# Shaping a minibinder against an anti-sigma factor antagonist

The starting design is a 94-residue minibinder that lays its third and fourth helices against an anti-sigma factor antagonist from Paucidesulfovibrio. All structures and binding effects described here are computed predictions, not experimental findings.

Target sequence: MEFTVLEDTDGLRRVVLSGRMDAAGIKEIETAFNEAVGQSPHSVVADMGDVAFMASMGMGLLLRNARELAAQEKRLVLYRPQELVEEVMQIAGLQRLIPIEHDPDQAAARAKEA

Starting binder: SALEKFIKELADLVNEISDRYKGIDKDVGEEVLSDLEKIANGSKIPEEELESIDSKMNKALEEAKDGDPEEIQSDSIKFNVILFKLKQAVEALN

The predicted pose of the binder on its target:
């Protein structure tokens, strides 16, 4: 899997995730993702529109980075996960810990509410 | 305990999946159950067992072509949710 860090704008960092968020995929990106997201100078919106699969390791990565941001009074917001990916996260209860939005302006607003 | 509950739930699901899909190698199910047993017995490196369980089982489910796609999807969702909850329970002990 891959992720891309977009140019920071309006006090937000946006990242784009693609591929499978399973053990193999997470091992490929986790160090770089933790640096770009968990240590971000801004709250983060993660575009999940191209994420095809969510596993336990993927949810763990998202939660770890959400907690690191929260410790710095920043927020991780997940933007437009596919239906099956969102279902896994909802059943796991992750949406109670990390906001999920499908409107890009609402995702930005939620990230700035921190 | 929440740890013991999720280990039991996950072990039961792994056995059901191994019985349901003949395309899944029985050795994979047994290896996953062994990793769960290590966590139950107080593994000092439970993160490595959790990673191994995720890798082995999700790969097996992805490769299980002999099952109904909707059943495989449902089992995959259940497996990853329970495994995530187990991971959280393990982390709460640190």
């Amino acid at each position: 899997m891959e992720f891309t860090v977009l140019e920071d704008t309006d006090g937000l960092r946006r990242v784009v995730l693609s591929g499978r968020m399973d053990a193999a995929g997470i091992k490929e990106i986790e160090t770089a993702f933790n640096e770009a997201v968990g240590q971000s100078p801004h709250s983060v919106v993660a575009d999940m529109g191209d994420v095809a699969f969510m596993a336990s390791m993927g949810m763990g990565l998202l939660l770890r980075n959400a907690r690191e941001l929260a410790a710095q009074e920043k927020r991780l917001v997940l933007y437009r996960p596919q239906e099956l990916v969102e279902e896994v996260m909802q059943i796991a209860g992750l949406q109670r810990l990390i906001p999920i939005e499908h409107d890009p302006d609402q995702a930005a607003a939620r990230a700035k509410e921190a | 305990s929440a740890l013991e509950k999720f280990i039991k739930e996950l072990a039961d699901l792994v056995n059901e999946i191994s019985d349901r899909y003949k395309g899944i190698d029985k050795d994979v199910g047994e290896e996953v159950l062994s990793d769960l047993e290590k966590i139950a017995n107080g593994s000092k490196i439970p993160e490595e067992e959790l990673e191994s369980i995720d890798s082995k089982m999700n790969k097996a489910l992805e490769e299980a072509k002999d099952g109904d796609p909707e059943e495989i999807q449902s089992d995959s969702i259940k497996f990853n949710v329970i495994l995530f909850k187990l991971k959280q329970a393990v982390e709460a002990l640190n």

On binder helix 3, D54 hydrogen-bonds to the backbone of target A23, S56 and M57, while E51 and E62 form salt bridges with target K27 and R20. On helix 4, N80 also bonds to the backbone of target S56, and F84 rests among target M59, L63, A92 and L94. Each trial alters the best design so far, called the parent sequence, and is compared with it.

## Trial 1: D54→S, V81→F and F84→W

Together, D54→S, V81→F and F84→W are predicted to impair binding severely. No reliable bound arrangement emerges, so any explanation is inference. Serine may be too short to replace the binder aspartate's hydrogen bonds, and the larger rings may crowd the patch around target I91 and A92. The parent sequence stays.

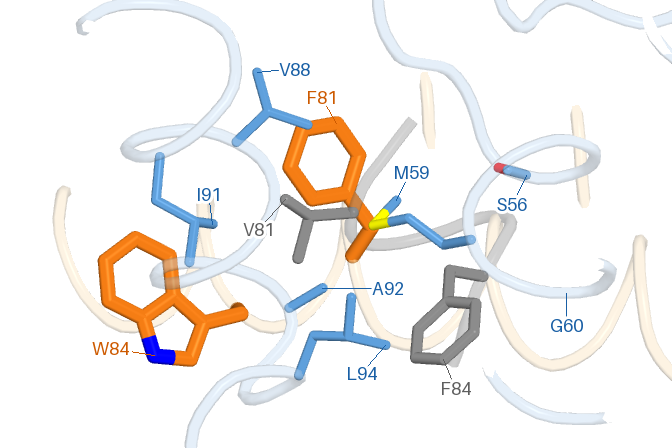
V81→F and F84→W near target M59, I91, A92 and L94, with old side chains gray, new ones orange and target residues blue. These views use one predicted model apiece and draw its polar contacts as dashes; the discussion ignores those that don't recur across predictions.

## Trial 2: E51→I, N80→R and K85→N

The mutations E51→I, N80→R and K85→N are expected to reduce affinity sharply and are discarded. The variant cannot be placed with confidence. Isoleucine removes the charge that paired with target K27, and arginine may not fit where asparagine reached target S56. Binder K85 only grazed target A92, making its replacement a less likely cause.

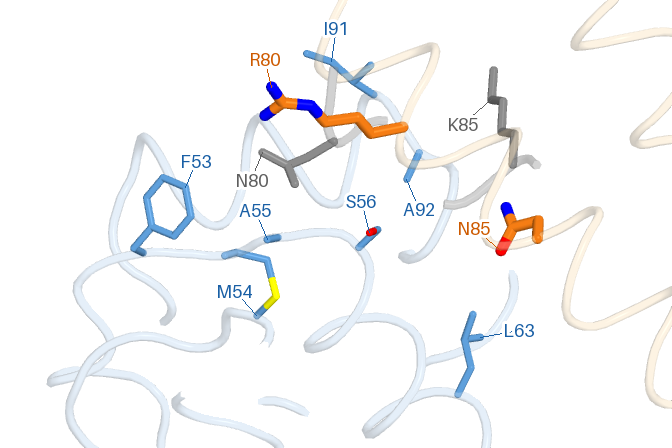
N80→R and K85→N beside target A55, S56, I91 and A92.

## Trial 3: E62→Q and N80→F

Pairing E62→Q with N80→F is predicted to impair binding greatly, so neither is kept. Again the bound geometry is uncertain. Glutamine cannot form the salt bridge to target R20, and phenylalanine puts a bulky, nonpolar ring where an amide bonded to the target backbone.

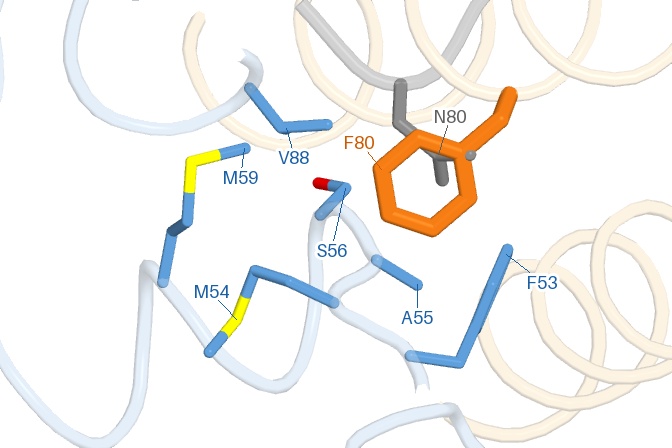
N80→F near target F53, A55 and S56, with the variant superimposed on the parent's pose.

## Trial 4: D54→E, S55→T and Q73→R

The combination of D54→E, S55→T and Q73→R is predicted to improve binding and becomes the parent sequence. Longer by a methylene group, binder E54 keeps the bonds to the target backbone, adds a hydrogen bond to target S56 and extends its packing to target D22 and A55.

On helix 4, R73 still leans on target L84 and now forms a salt bridge with target E87. Binder T55, like the serine, only brushes target A23, while binder K87 gains contact with target M57. Longer reach and complementary charge plausibly both help, but their effects are not separated.

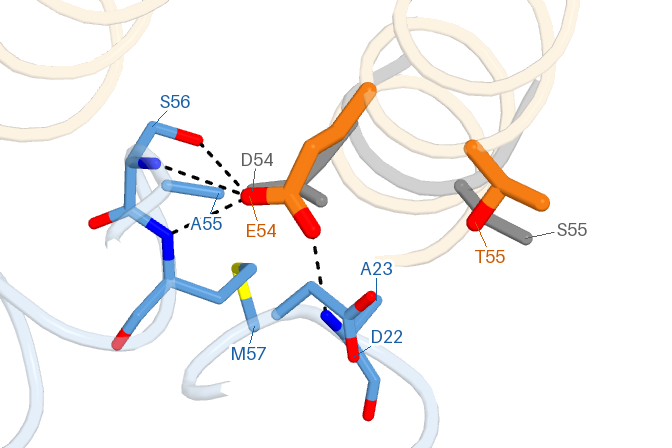
D54→E and S55→T with target D22, A23, A55, S56 and M57.

## Trial 5: R73→D, S76→I and F84→L

With R73→D, S76→I and F84→L, predicted binding is about the same, and the parent sequence stands. Binder D73 loses the salt bridge, the new leucine misses target G60, A92 and L94, and binder Q88 loses a hydrogen bond to target R67. Binder I76 and E62, however, now rest against target F53, which may offset those losses.

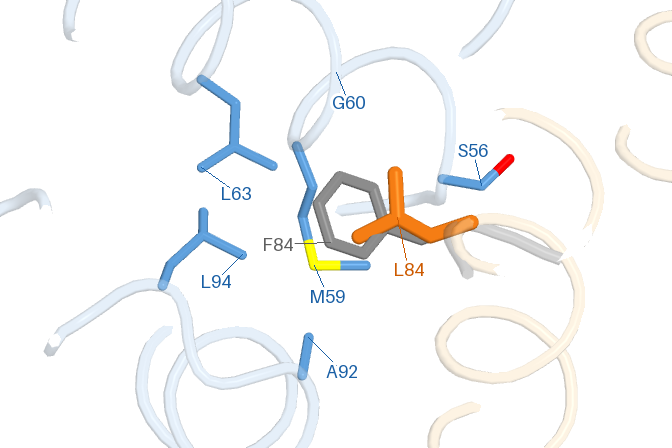
F84→L among target S56, M59, G60, L63, A92 and L94.

## Trial 6: E47→Q and K87→I

Introducing E47→Q and K87→I is expected to enhance affinity, and both are carried forward. Binder position 47 barely reaches target M57 before or after. On helix 4, lysine lay against target M57, whereas I87 covers both S56 and M57; a branched, nonpolar side chain probably suits the methionine better.

Elsewhere, binder N80 gains further hydrogen bonding to target S56, binder E91 pairs with target R64, and binder E54 gives up its added bond to S56. The benefit may therefore be spread across the interface.

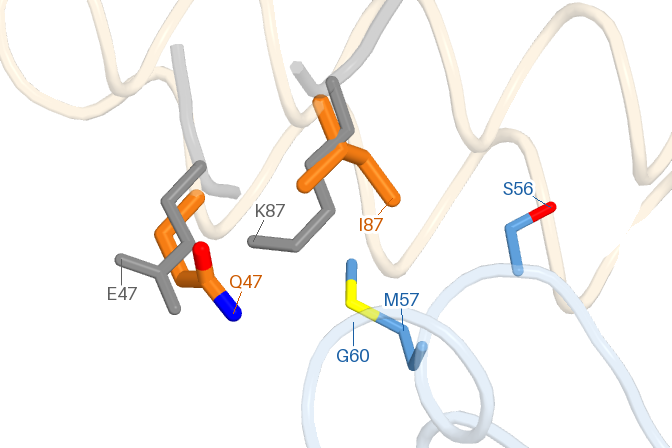
K87→I and E47→Q near target S56, M57 and G60.

## Trial 7: E54→W and N58→W

Two tryptophans on helix 3, E54→W and N58→W, are predicted to impair binding severely and are dropped. Binder W54 still touches target D22, A23 and A55 but makes none of the bonds to the target backbone. Binder W58 keeps the contact with target F53. Binder E51, R73 and I77 also lose packing, suggesting that the large rings disturb the wider fit.

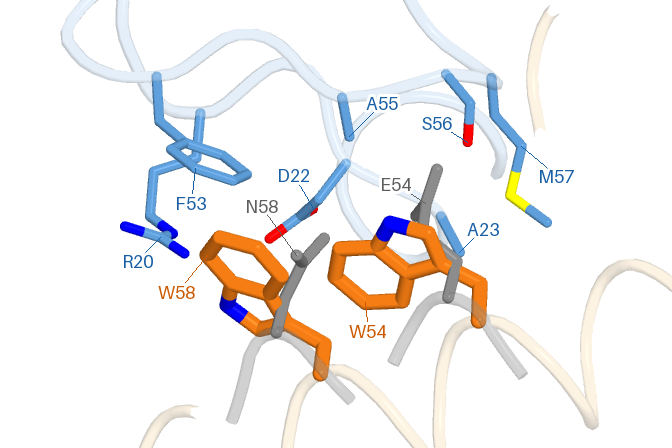
E54→W and N58→W beside target D22, A23, F53 and A55.

## Trial 8: E62→Q and L83→A

The pair E62→Q and L83→A leaves expected affinity essentially unchanged and is not adopted. Binder Q62 loses the salt bridge to target R20, and A83 scarcely reaches target S56. Binder N80 loses its recently gained bonds to that serine, while E54 regains its own. These lost contacts appear dispensable, which points to N80→F as the likelier culprit in trial 3.

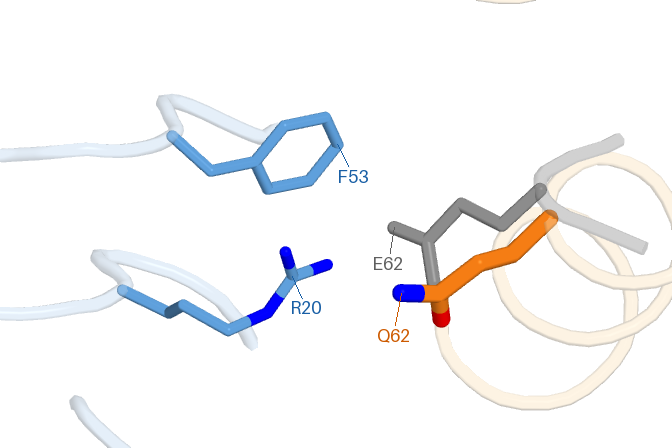
E62→Q next to target R20 and F53.

## Trial 9: E54→Y, N80→F and E91→Y

The aromatic set E54→Y, N80→F and E91→Y is expected to reduce affinity greatly, leaving the parent sequence in place. The model gives no dependable complex. The mutations replace both side chains that bonded to the backbone around target S56, along with the partner of target R64, and the rings probably cannot reproduce that polar fit.

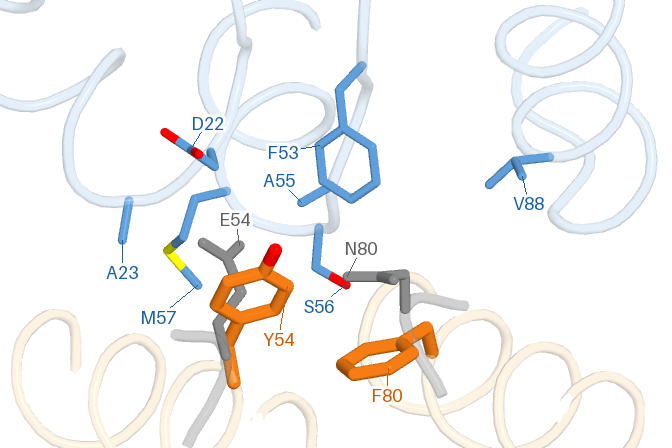
E54→Y and N80→F around target A23, F53, A55, S56 and M57.

## Trial 10: E54→T and N80→D

Combining E54→T with N80→D is predicted to impair binding markedly, and both are set aside. Binder T54 still touches target A23 and M57, and D80 touches target A55, but their hydrogen bonds vanish and nearby packing thins. Threonine probably lacks the reach. Aspartate matches asparagine in size, but its charged side chain cannot donate a hydrogen bond.

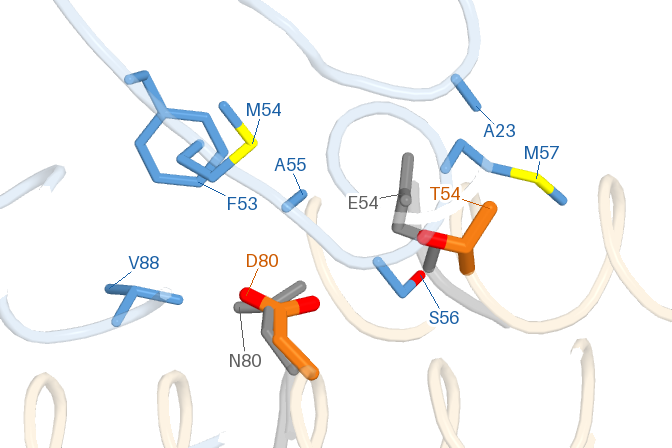
E54→T and N80→D with target A23, A55, S56 and M57.

## Trial 11: E54→K and N58→Q

For E54→K with N58→Q, a large loss of affinity is expected, so the parent sequence remains. No trustworthy pose is available to explain it. Binder E54 probably accepts hydrogen bonds from target backbone NH groups, which positively charged lysine cannot do. Lengthening binder N58 beside target F53 may also contribute.

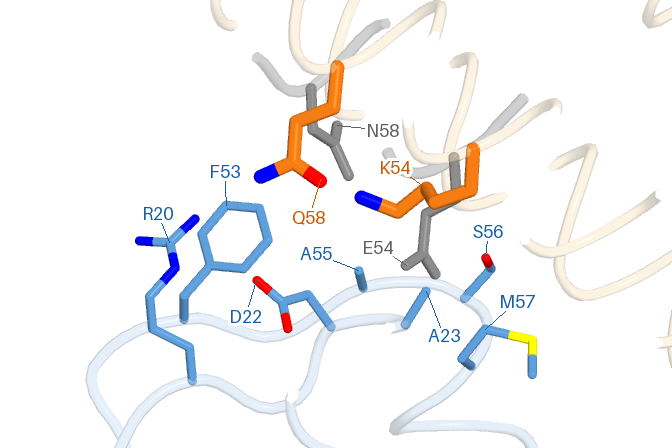
E54→K and N58→Q near target A23, F53, S56 and M57.

## Trial 12: A2→L, E51→A and E91→D

Predicted binding hardly moves with A2→L, E51→A and E91→D, and none is retained. Binder position 2, on helix 1, makes no lasting target contact. Binder A51 gives up the salt bridge to target K27 and most of its packing, and the shorter D91 no longer pairs with target R64. Neither bridge seems essential.

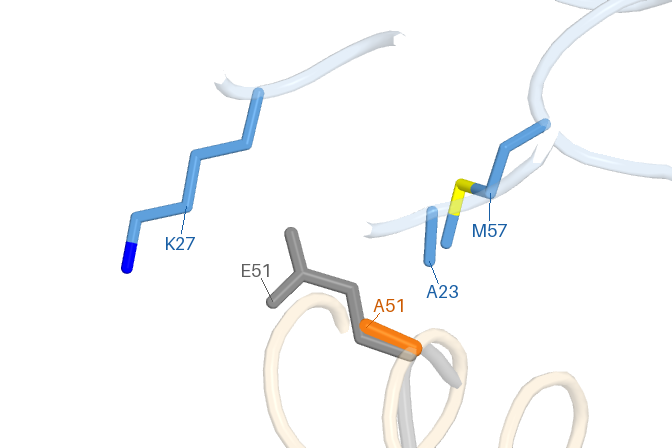
E51→A beside target A23, K27 and M57.

## Trial 13: L50→K and I77→M

The mutations L50→K and I77→M are expected to reduce affinity and are not kept. Binder position 50 only skims target M57 either way, and M77 meets target E87, V88 and I91 as isoleucine did. Nearby, however, binder R73 loses its hold on target L84 and E87. Methionine may unsettle this neighbor, or lysine may disturb helix 3; the contacts do not decide the matter.

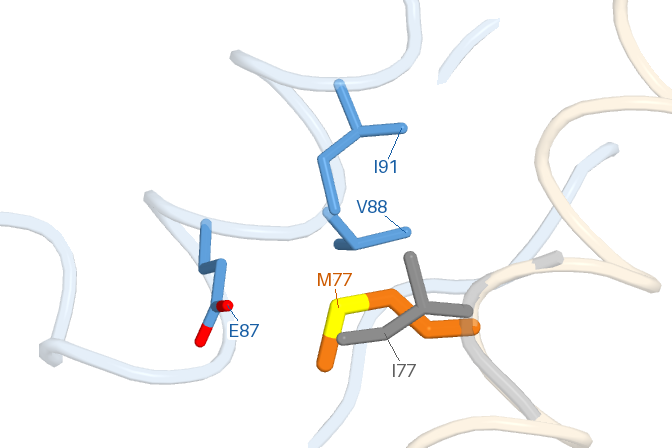
I77→M against target E87, V88 and I91.

## Trial 14: E51→R and E91→F

Making E51→R and E91→F has little predicted effect, so the parent sequence is unchanged. Binder R51 brings a positive charge close to target K27 but finds a salt bridge with target E30, perhaps balancing the repulsion. Binder F91 makes no stable contact, again suggesting that the bridge to target R64 is optional.

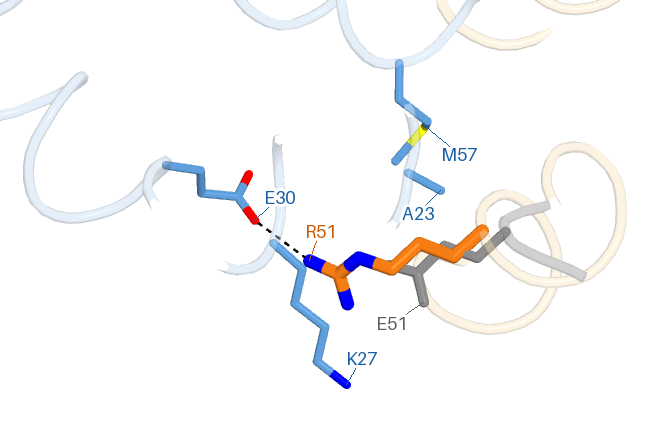
E51→R among target A23, K27, E30 and M57.

## Trial 15: L50→S, N80→Q and L83→T

Together, L50→S, N80→Q and L83→T are predicted to impair binding severely and are rejected. Binder Q80 still bonds to the backbone of target S56 but loses asparagine's other bonds to it. Binder T83 stays against that serine, S50 has no lasting contact, and I77 loses touch with target V88. Similar hydrogen bonds disappeared harmlessly in trial 8, so the contacts do not fully explain so large a drop.

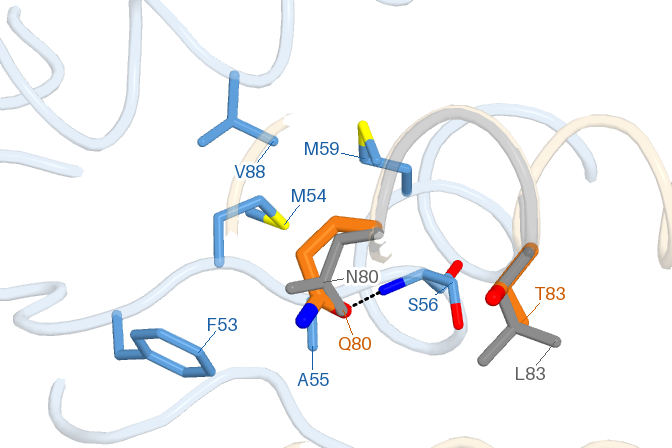
N80→Q and L83→T near target A55, S56, M59 and V88.

## Trial 16: Q47→E and E62→F

With Q47→E and E62→F, expected affinity stays level, and the parent sequence is retained. Neither new residue holds a steady contact, so the bridge to target R20 again looks expendable. Restoring binder E47 without evident cost also suggests that K87→I mattered more in trial 6.

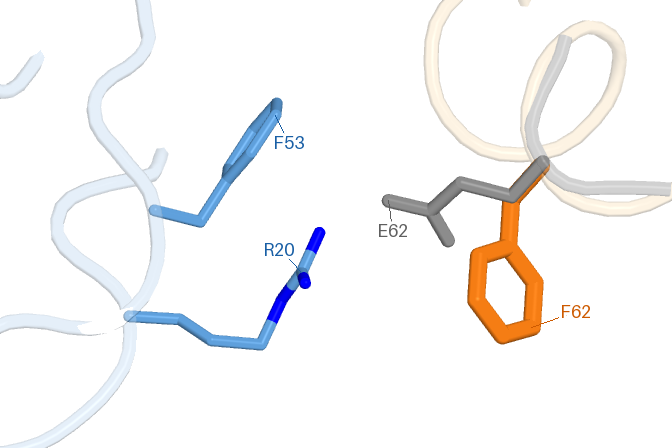
E62→F beside target R20 and F53.

## The resulting design: E47→Q, D54→E, S55→T, Q73→R and K87→I

The best design is the one from trial 6, which also carries the mutations of trial 4. It is predicted to bind far better than the starting design, through a confidently modelled interface.

Final binder: SALEKFIKELADLVNEISDRYKGIDKDVGEEVLSDLEKIANGSKIPQEELESIETKMNKALEEAKDGDPEEIRSDSIKFNVILFKLIQAVEALN

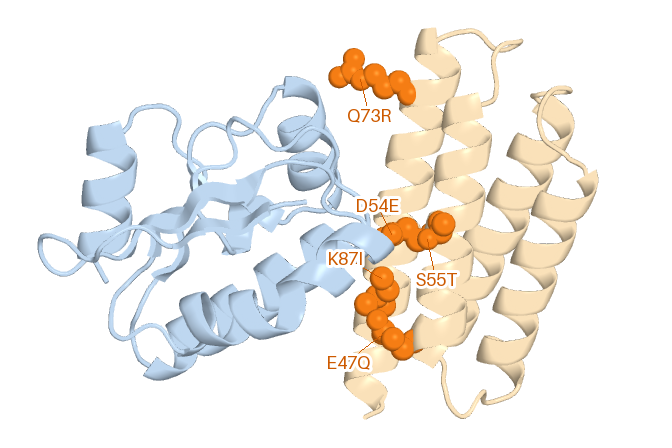
The final complex, with the target pale blue, the binder pale orange and side chains that differ from the start as orange spheres.

## What this target wants from a binder

The predictions favor a precise polar fit to the backbone of target A23, S56 and M57, supplied by an acidic residue at binder position 54, preferably glutamate, and asparagine at 80. Every variant with another residue at either site is predicted to bind far worse, although each carries additional mutations.

Around this center, the favored design uses nonpolar side chains on helix 4: I77 and V81 against target I91, F84 against target M59 and L63, and I87 against target M57. Binder R73 complements target E87, though it and F84 can be replaced when S76→I accompanies them. Binder positions 51, 62 and 91 tolerate losing their salt bridges.

The predictions argue against aromatic, small neutral or positive residues at binder position 54, against enlarging 81 and 84 without separate testing, and against replacing N80, even with its close relatives aspartate and glutamine.